The target is an aspartyl protease from an unclassified Nitrososphaerota, possibly a single domain of it: MVMAMPLKMRGDTFFVECKLGGANKLDLLGVIDSGSSVSFLSETACERAKLKYKGSENKFMCIHGKGHRKIDARCYRGVIVVGTKAGSGTVYALDVRPTVNGMRVDAVLGRDILRHFRVTLDWREGTGWLEE

The starting binder is a nanobody, numbered sequentially along its chain: QVKLQQSGGGLVQPGGSLRLSCAASESTDEFFPMGWYRQAPGNQRELVATIIYGGITNYADSVKGRFTISRDNAKNTVYLQMNNLEPGDTAVYYCNLRILGLDGRVDHYWGQGTQVTVSS

The predicted pose of the binder on its target:
């Protein structure tokens, strides 16, 4: 059976429930962002999950077609879970929790995660899926 | 560091039952696939059963209906219940944990192995 995670649309943006694992486990709301090469978590989520801090890296962000922005991203070791699929590794943190179309999110899911799914975004029907 | 500690096994007559256990060491291990493999002398290690996060299971054809894999996330432990054992089930059984990296790497961790012998 193919595992499929439904996406929810608000405005022109798709969202998914995911989990973050460290010493604590959290349920988070994430935004689907195929325009980003990497995924980001809120600093608050990283702290609440008690992820292991790994230092900082300079990153350029390309979010929503705004070109590159230089940030000092804090890095953590953690596990991101979408549906039944999980990935372990270095995650990058943002200083703030973004608000996207009125939804406050703790995760931005970029291509580093999305490439592992068949991603369906259907604005006409207001539906979407991440399929394994 | 991930560690897998196995228990169970032993000698049993045909038709008998055994339960194997495998405890994982990290709380986040529950999110990754675990399974049981077995290896008889002179053979390659073969898949017996797997369980993924969310409880979906898969079994080798030779054990379907006789073996059941289960997972207790509170104990961070996976079990293999083996019923109606046959001499062909004789092997060393290995627990496996597959940790998938965000970079696409797959790391396999193995338990120490436990002998199951089915003999009259």
């Amino acid at each position: 059976m193919v595992m499929a995670m439904p996406l929810k649309m608000r405005g022109d943006t798709f969202f998914v429930e995911c989990k973050l694992g460290g010493a604590n486990k959290l349920d988070l709301l994430g935004v689907i962002d195929s325009g980003s090469s990497v995924s980001f978590l809120s600093e608050t989520a990283c702290e609440r999950a008690k992820l292991k801090y790994k230092g900082s890296e300079n990153k350029f962000m390309c979010i929503h077609g705004k070109g590159h922005r230089k940030i000092d991203a804090r890095c953590y070791r953690g596990v991101i879970v979408v549906g039944t699929k999980a990935g372990s590794g270095t995650v990058y943190a943002l200083d703030v929790r973004p608000t996207v179309n009125g939804m406050r999110v703790d995760a931005v899911l970029g291509r580093d995660i999305l490439r592992h799914f068949r991603v369906t975004l259907d604005w006409r029907e207001g539906t979407g899926w991440l399929e394994e | 560091q991930v560690k897998l500690q196995q228990s169970g096994g032993g000698l049993v007559q045909p038709g008998g039952s055994l339960r194997l256990s495998c405890a994982a060491s990290e709380s986040t291990d529950e999110f990754f696939p675990m399974g049981w493999y077995r290896q008889a002398p002179g053979n390659q290690r073969e898949l017996v059963a797997t369980i993924i996060y969310g409880g979906i299971t898969n079994y080798a054809d030779s054990v379907k209906g006789r073996f059941t894999i289960s997972r207790d996330n509170a104990k961070n432990t996976v079990y293999l219940q083996m019923n109606n054992l046959e001499p062909g089930d004789t092997a060393v059984y290995y627990c496996n944990l597959r940790i998938l990296g965000l970079d696409g790497r797959v790391d396999h961790y193995w338990g120490q192995g436990t002998q199951v012998t089915v003999s009259s």

Every structure and binding outcome here is a computational prediction, and none has been measured.

We begin with Leu100Gly, in the binder's CDR3, which yields a variant predicted to grip the target far less firmly than the starting design. Leu100 makes a backbone-to-backbone hydrogen bond with Ser88, on a strand of the target. With glycine, the binder finds no convincing position. Glycine can make the same bond, so the likely trouble is its flexibility, which makes a loop costlier to hold in shape. The starting design remains our incumbent, the best so far and the basis for the next variant.

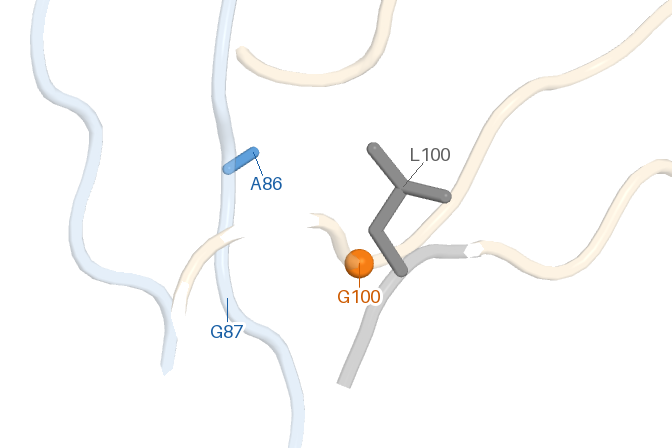
Leu100Gly near the target's Ala86 and Gly87, with the old side chain gray, the new one orange and target residues blue, as in every close-up. In every panel, a dashed line is a polar contact in that particular model; the text goes by what most predictions agree on, which may be fewer bonds.

Binding with Leu102Arg, further along CDR3, is predicted to worsen sharply. The binder's Leu102 lies against the target's Gly87, Ser88 and Gly89, and shares a backbone hydrogen bond with Ser88. The arginine variant has no dependable placement. Glycines leave a strand's face open for something greasy to cover, and a charged group probably suits that face poorly.

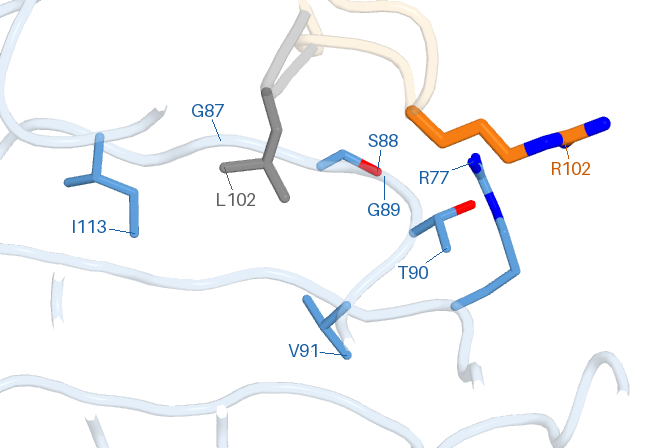
Leu102Arg, laid onto the incumbent's pose, with target residues including Arg77, Gly87, Ser88, Gly89 and Ile113.

What Met34Lys and Leu100Arg do together, basically, is cut predicted binding severely. Met34, in CDR1, has no consistent contact with the target, while Leu100 has its bond to the target's Ser88. Once both are positively charged, the complex cannot be modelled with confidence. Lysine might disturb the nanobody's own core, or arginine might unsettle CDR3, but we can't separate the two.

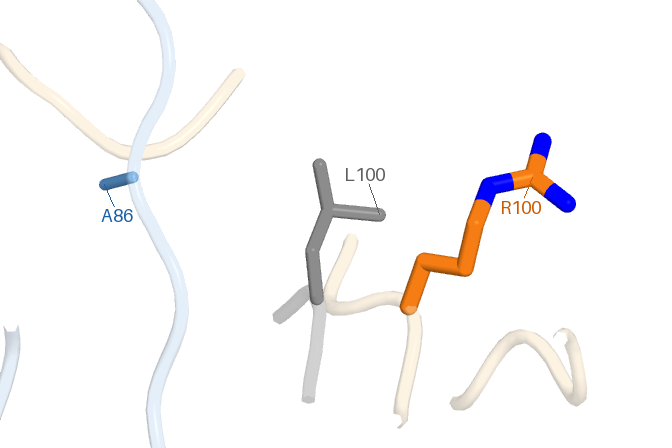
Leu100Arg, laid onto the incumbent's pose, near the target's Ala86.

Once we consider Phe31Leu, in CDR1, binding is expected to fall far below the incumbent's. The binder's Phe31 rests on the target's Lys25, Val79 and Val81. Leucine is hydrophobic too, yet the variant settles into no reliable arrangement. I infer that this surface needs the breadth of a flat ring.

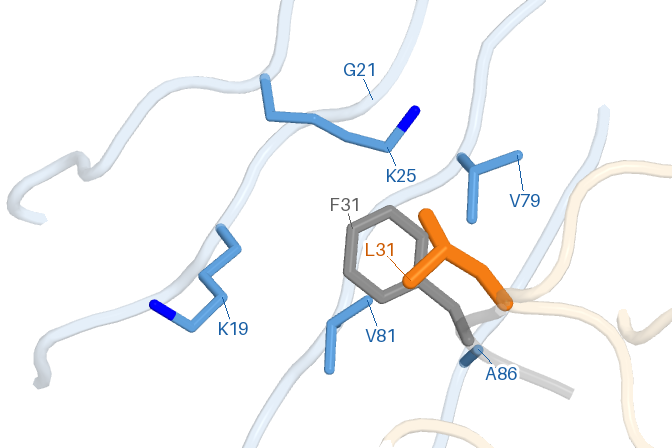
Phe31Leu among target residues including Lys19, Lys25, Val79 and Val81.

Predicted affinity for Phe32Tyr, next door in CDR1, goes down steeply. The binder's Phe32 covers the target's Val79, Ala86, Gly87 and Ser88. Tyrosine adds only a hydroxyl, and the binder's placement becomes uncertain. The fit may be too snug for an extra atom, especially one that needs a hydrogen-bonding partner.

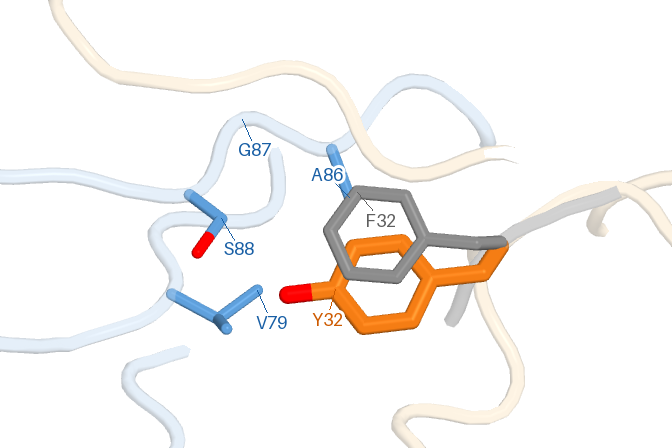
Phe32Tyr, laid onto the incumbent's pose, beside the target's Val79, Ala86, Gly87 and Ser88.

Next to the incumbent, the Leu102Phe variant is predicted to bind better. Phenylalanine keeps leucine's contacts with the target's Gly87 through Gly89, including the Ser88 bond, and also reaches Ile80, Val91 and Ile113. Its backbone now hydrogen-bonds to the target's Arg115 and His116. Elsewhere, the binder's Tyr53 trades the target's Lys19 for Thr84, Phe31 leaves Val79, and Phe32 leaves Ser88. Covering more hydrophobic surface between strand and helix seems to outweigh those losses. This variant becomes the incumbent.

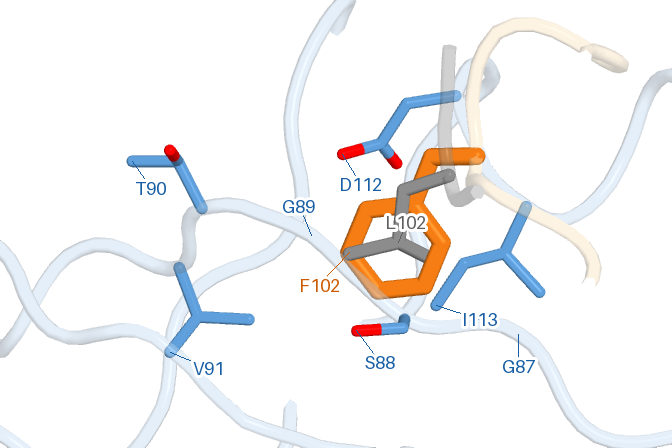
Leu102Phe with target residues including Gly87, Ser88, Gly89, Val91 and Ile113.

Pairing Leu100Ser with Asp103Glu, both in CDR3, yields a binder predicted to grip more firmly than the incumbent. Ser100 keeps the backbone bond to the target's Ser88, so that bond doesn't require leucine. Asp103 only grazes the target's Arg115 and His116, and Glu103 only grazes Arg115. Meanwhile the binder's Phe31, Phe32 and Tyr53 recover the contacts they just lost, and Tyr53 leaves the target's Thr84. The replaced residues' own contacts don't explain the gain, and neither can take sole credit. We carry both forward.

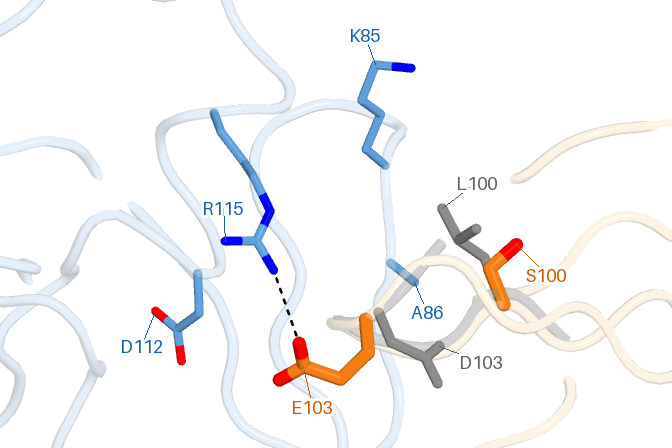
Leu100Ser and Asp103Glu near the target's Lys85, Ala86, Asp112 and Arg115.

Binding with Phe102Trp is predicted to improve greatly. Like phenylalanine, tryptophan touches the target's Ile80, Gly87 and Ile113 and bonds through its backbone to His116. It gives up Ser88, Gly89 and Val91, and instead packs against Val82, Lys85, Ala86, His116 and Phe117. Its ring NH, which phenylalanine lacks, donates a hydrogen bond to the backbone of Ile80. A larger ring with a polar anchor appears to suit this largely hydrophobic pocket.

The binder's other residues adjust as well. Ser100 gains a hydrogen bond to the backbone of the target's Ala86, and Arg105 gains one to that of Ser88, though it also nears the like-charged Arg77. Packing is lost between the binder's Glu30 and the target's Lys25, between Phe31 and Val79, and between Tyr53 and Lys19. This is our new incumbent.

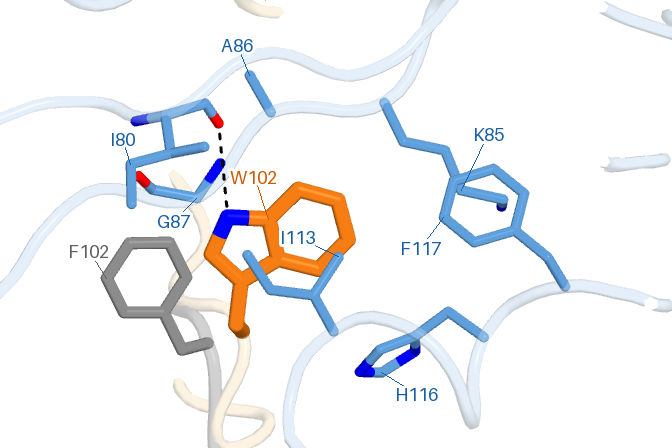
Phe102Trp with target residues including Ile80, Lys85, Ala86, Ile113, His116 and Phe117.

What Ile99Pro does is greatly reduce predicted binding. Ile99, in CDR3, only brushes the target's Ser88, yet with proline there the binder has no trustworthy position. Proline restricts the backbone and removes its NH, so it may distort the stretch that presents the binder's Ser100 and Trp102.

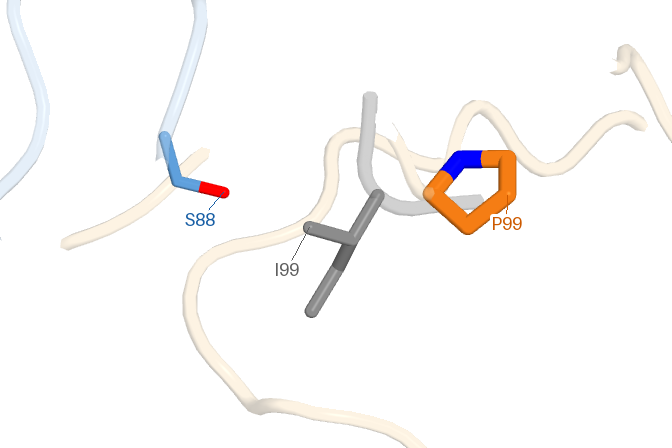
Ile99Pro beside the target's Ser88.

With Phe32Gly, binding is expected to decrease drastically relative to the incumbent. The ring that covers the target's Val79 and Ala86 through Ser88 is gone, and no convincing complex emerges. Presumably the patch is left bare, and CDR1 may be loosened too.

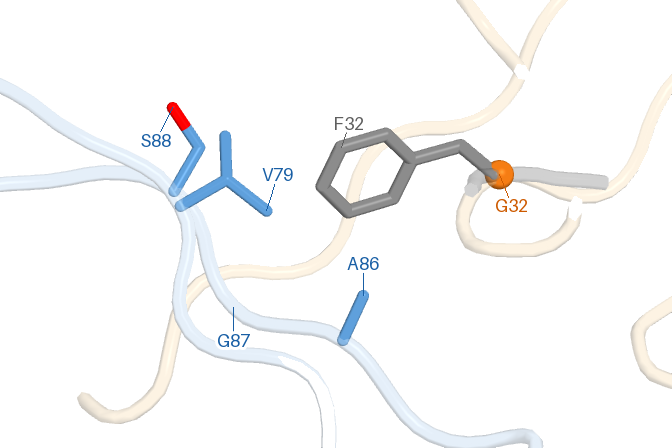
Phe32Gly, laid onto the incumbent's pose, beside the target's Val79, Ala86, Gly87 and Ser88.

Predicted affinity for Gly101Asp, in CDR3, stays about the same. Glycine and aspartate both just skim the target's Gly87 and Ser88. The binder's Glu30 and Phe31 regain their packing on the target's Lys25 and Val79, and Ile52 meets Thr84. However, Trp102 stops packing against the target's Ile80, and Arg105 loses both its Ser88 bond and its closeness to Arg77. These shifts may roughly cancel, and we keep the incumbent.

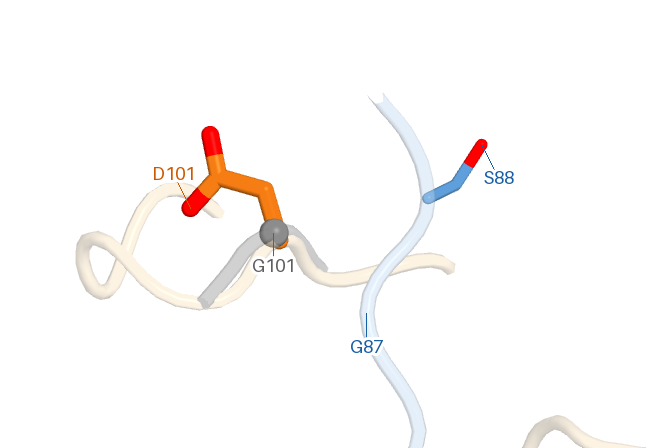
Gly101Asp beside the target's Gly87 and Ser88.

Compared with the incumbent, the Glu30Asp variant is predicted to bind worse. Either acid at this CDR1 position forms a salt bridge with the target's Lys25, and the binder's Phe31 even regains Val79. So the contacts don't account for the decline. Perhaps the shorter side chain makes the bridge with poorer geometry.

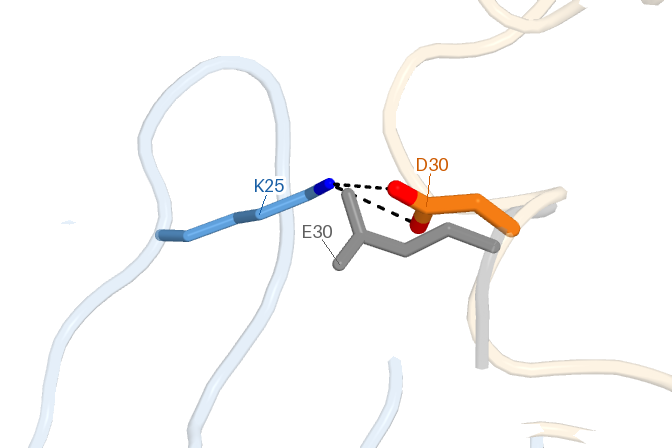
Glu30Asp beside the target's Lys25.

Combining Thr28Met with Trp102Tyr yields a binder predicted to grip far less firmly. Thr28, in CDR1, nestles against the target's Gly21, Gly22 and Val79, while Trp102 fills its pocket. The variant can't be placed reliably. Methionine may be too long for its spot, and tyrosine lacks tryptophan's breadth and ring NH, but either replacement could be responsible.

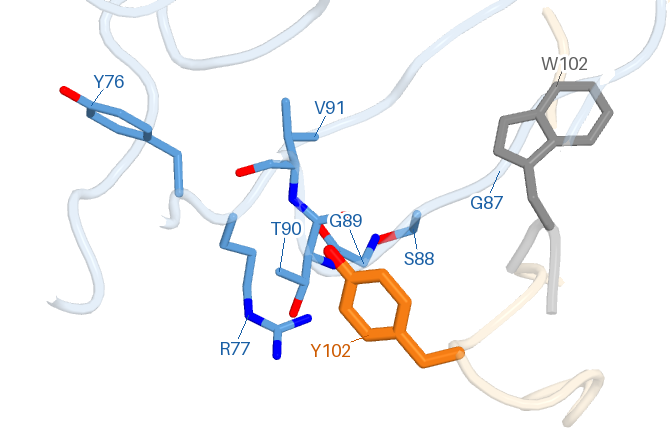
Trp102Tyr, laid onto the incumbent's pose, with target residues including Tyr76, Arg77, Gly87, Ser88 and Val91.

Binding with Phe32Asn and Ile52Val together is predicted to worsen greatly. Phe32 has its broad contact around the target's Val79 and Gly87, whereas Ile52, in CDR2, scarcely meets Thr84. With both replaced, the binder's position is again uncertain. Given the other results at position 32, I suspect the small, polar asparagine, though this variant doesn't isolate it.

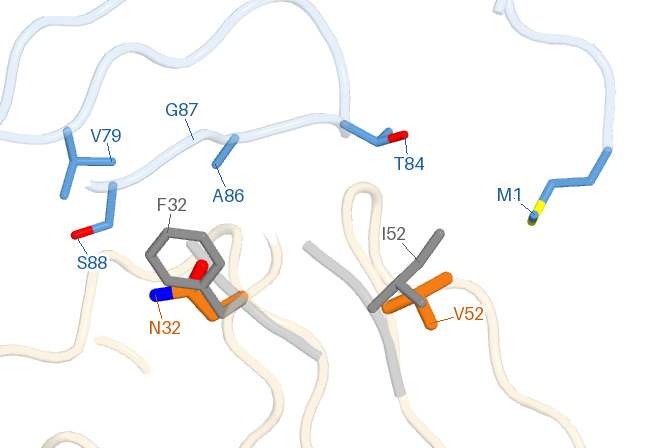
Phe32Asn and Ile52Val, laid onto the incumbent's pose, with target residues including Val79, Thr84, Ala86 and Ser88.

What Tyr53Ser does, in CDR2, is lower predicted binding. The binder's Tyr53 leans on the target's Val81, but serine makes only glancing contact with Thr84. The binder's Phe31 regains Val79, which apparently doesn't make up for the missing ring.

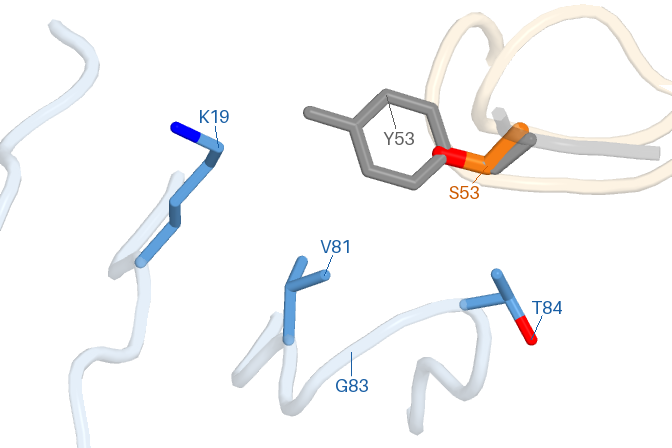
Tyr53Ser near the target's Lys19, Val81, Gly83 and Thr84.

Once we consider Phe32Trp, binding is expected to drop far below the incumbent's. Tryptophan covers the same target residues as phenylalanine, Val79 and Ala86 through Ser88, but its neighbours shift. The binder's Ser27 loses its hydrogen bonds to the target's Gly22 and Lys25, and Thr28 comes off Gly21. A new salt bridge from the binder's Asp29 to Lys25 doesn't compensate, nor does renewed packing of Phe31 on Val79 and Tyr53 on Lys19. The bigger ring probably pushes the start of CDR1 out of place.

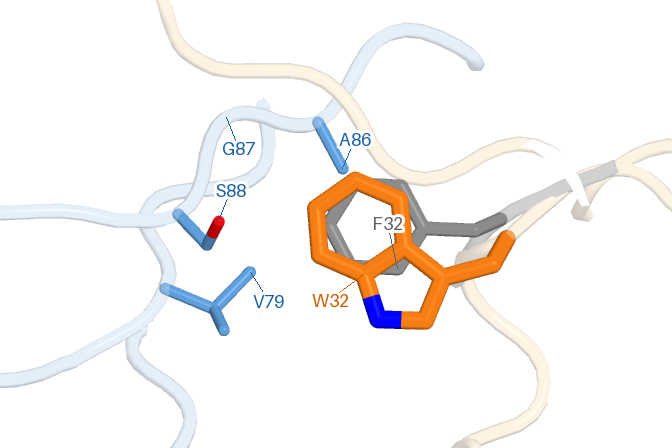
Phe32Trp beside the target's Val79, Ala86, Gly87 and Ser88.

The best design overall therefore carries Leu100Ser, Leu102Trp and Asp103Glu. Its interface is modelled with confidence, and it is predicted to bind far better than the starting nanobody.

Its sequence is: QVKLQQSGGGLVQPGGSLRLSCAASESTDEFFPMGWYRQAPGNQRELVATIIYGGITNYADSVKGRFTISRDNAKNTVYLQMNNLEPGDTAVYYCNLRISGWEGRVDHYWGQGTQVTVSS

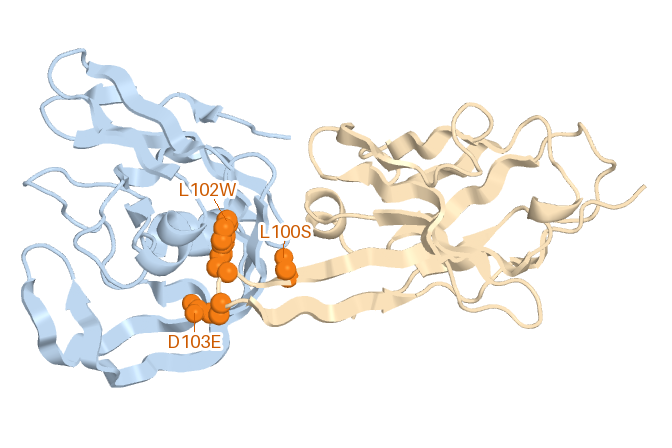
The final complex, with the target pale blue, the binder pale orange and the side chains that differ from the start as orange spheres.

So what does this target want? The predictions favor a large aromatic residue at binder position 102, filling the pocket lined by the target's Ile80, Val82, Ile113, His116 and Phe117. Phenylalanine beats leucine, and tryptophan, with its extra hydrogen bond, does best. Nearby, they favor serine at 100, bonded to the backbone of the target's Ala86 and Ser88, although it is tested only alongside Glu103. Position 101 tolerates aspartate.

On the patch around the target's Val79 and Val81, the predictions favor the rings the binder starts with: Phe31, Phe32 and Tyr53. Position 32 looks especially exacting, since larger, smaller and more polar replacements all fare poorly. At the edge, they favor glutamate at 30 for the salt bridge to the target's Lys25, with the binder's Ser27 and Thr28 left seated around the target's Gly22.

They argue against arginine at 102, against shrinking any of those rings, and against proline at 99 or glycine at 100, where the shape of CDR3 seems to matter even when a side chain contributes little contact.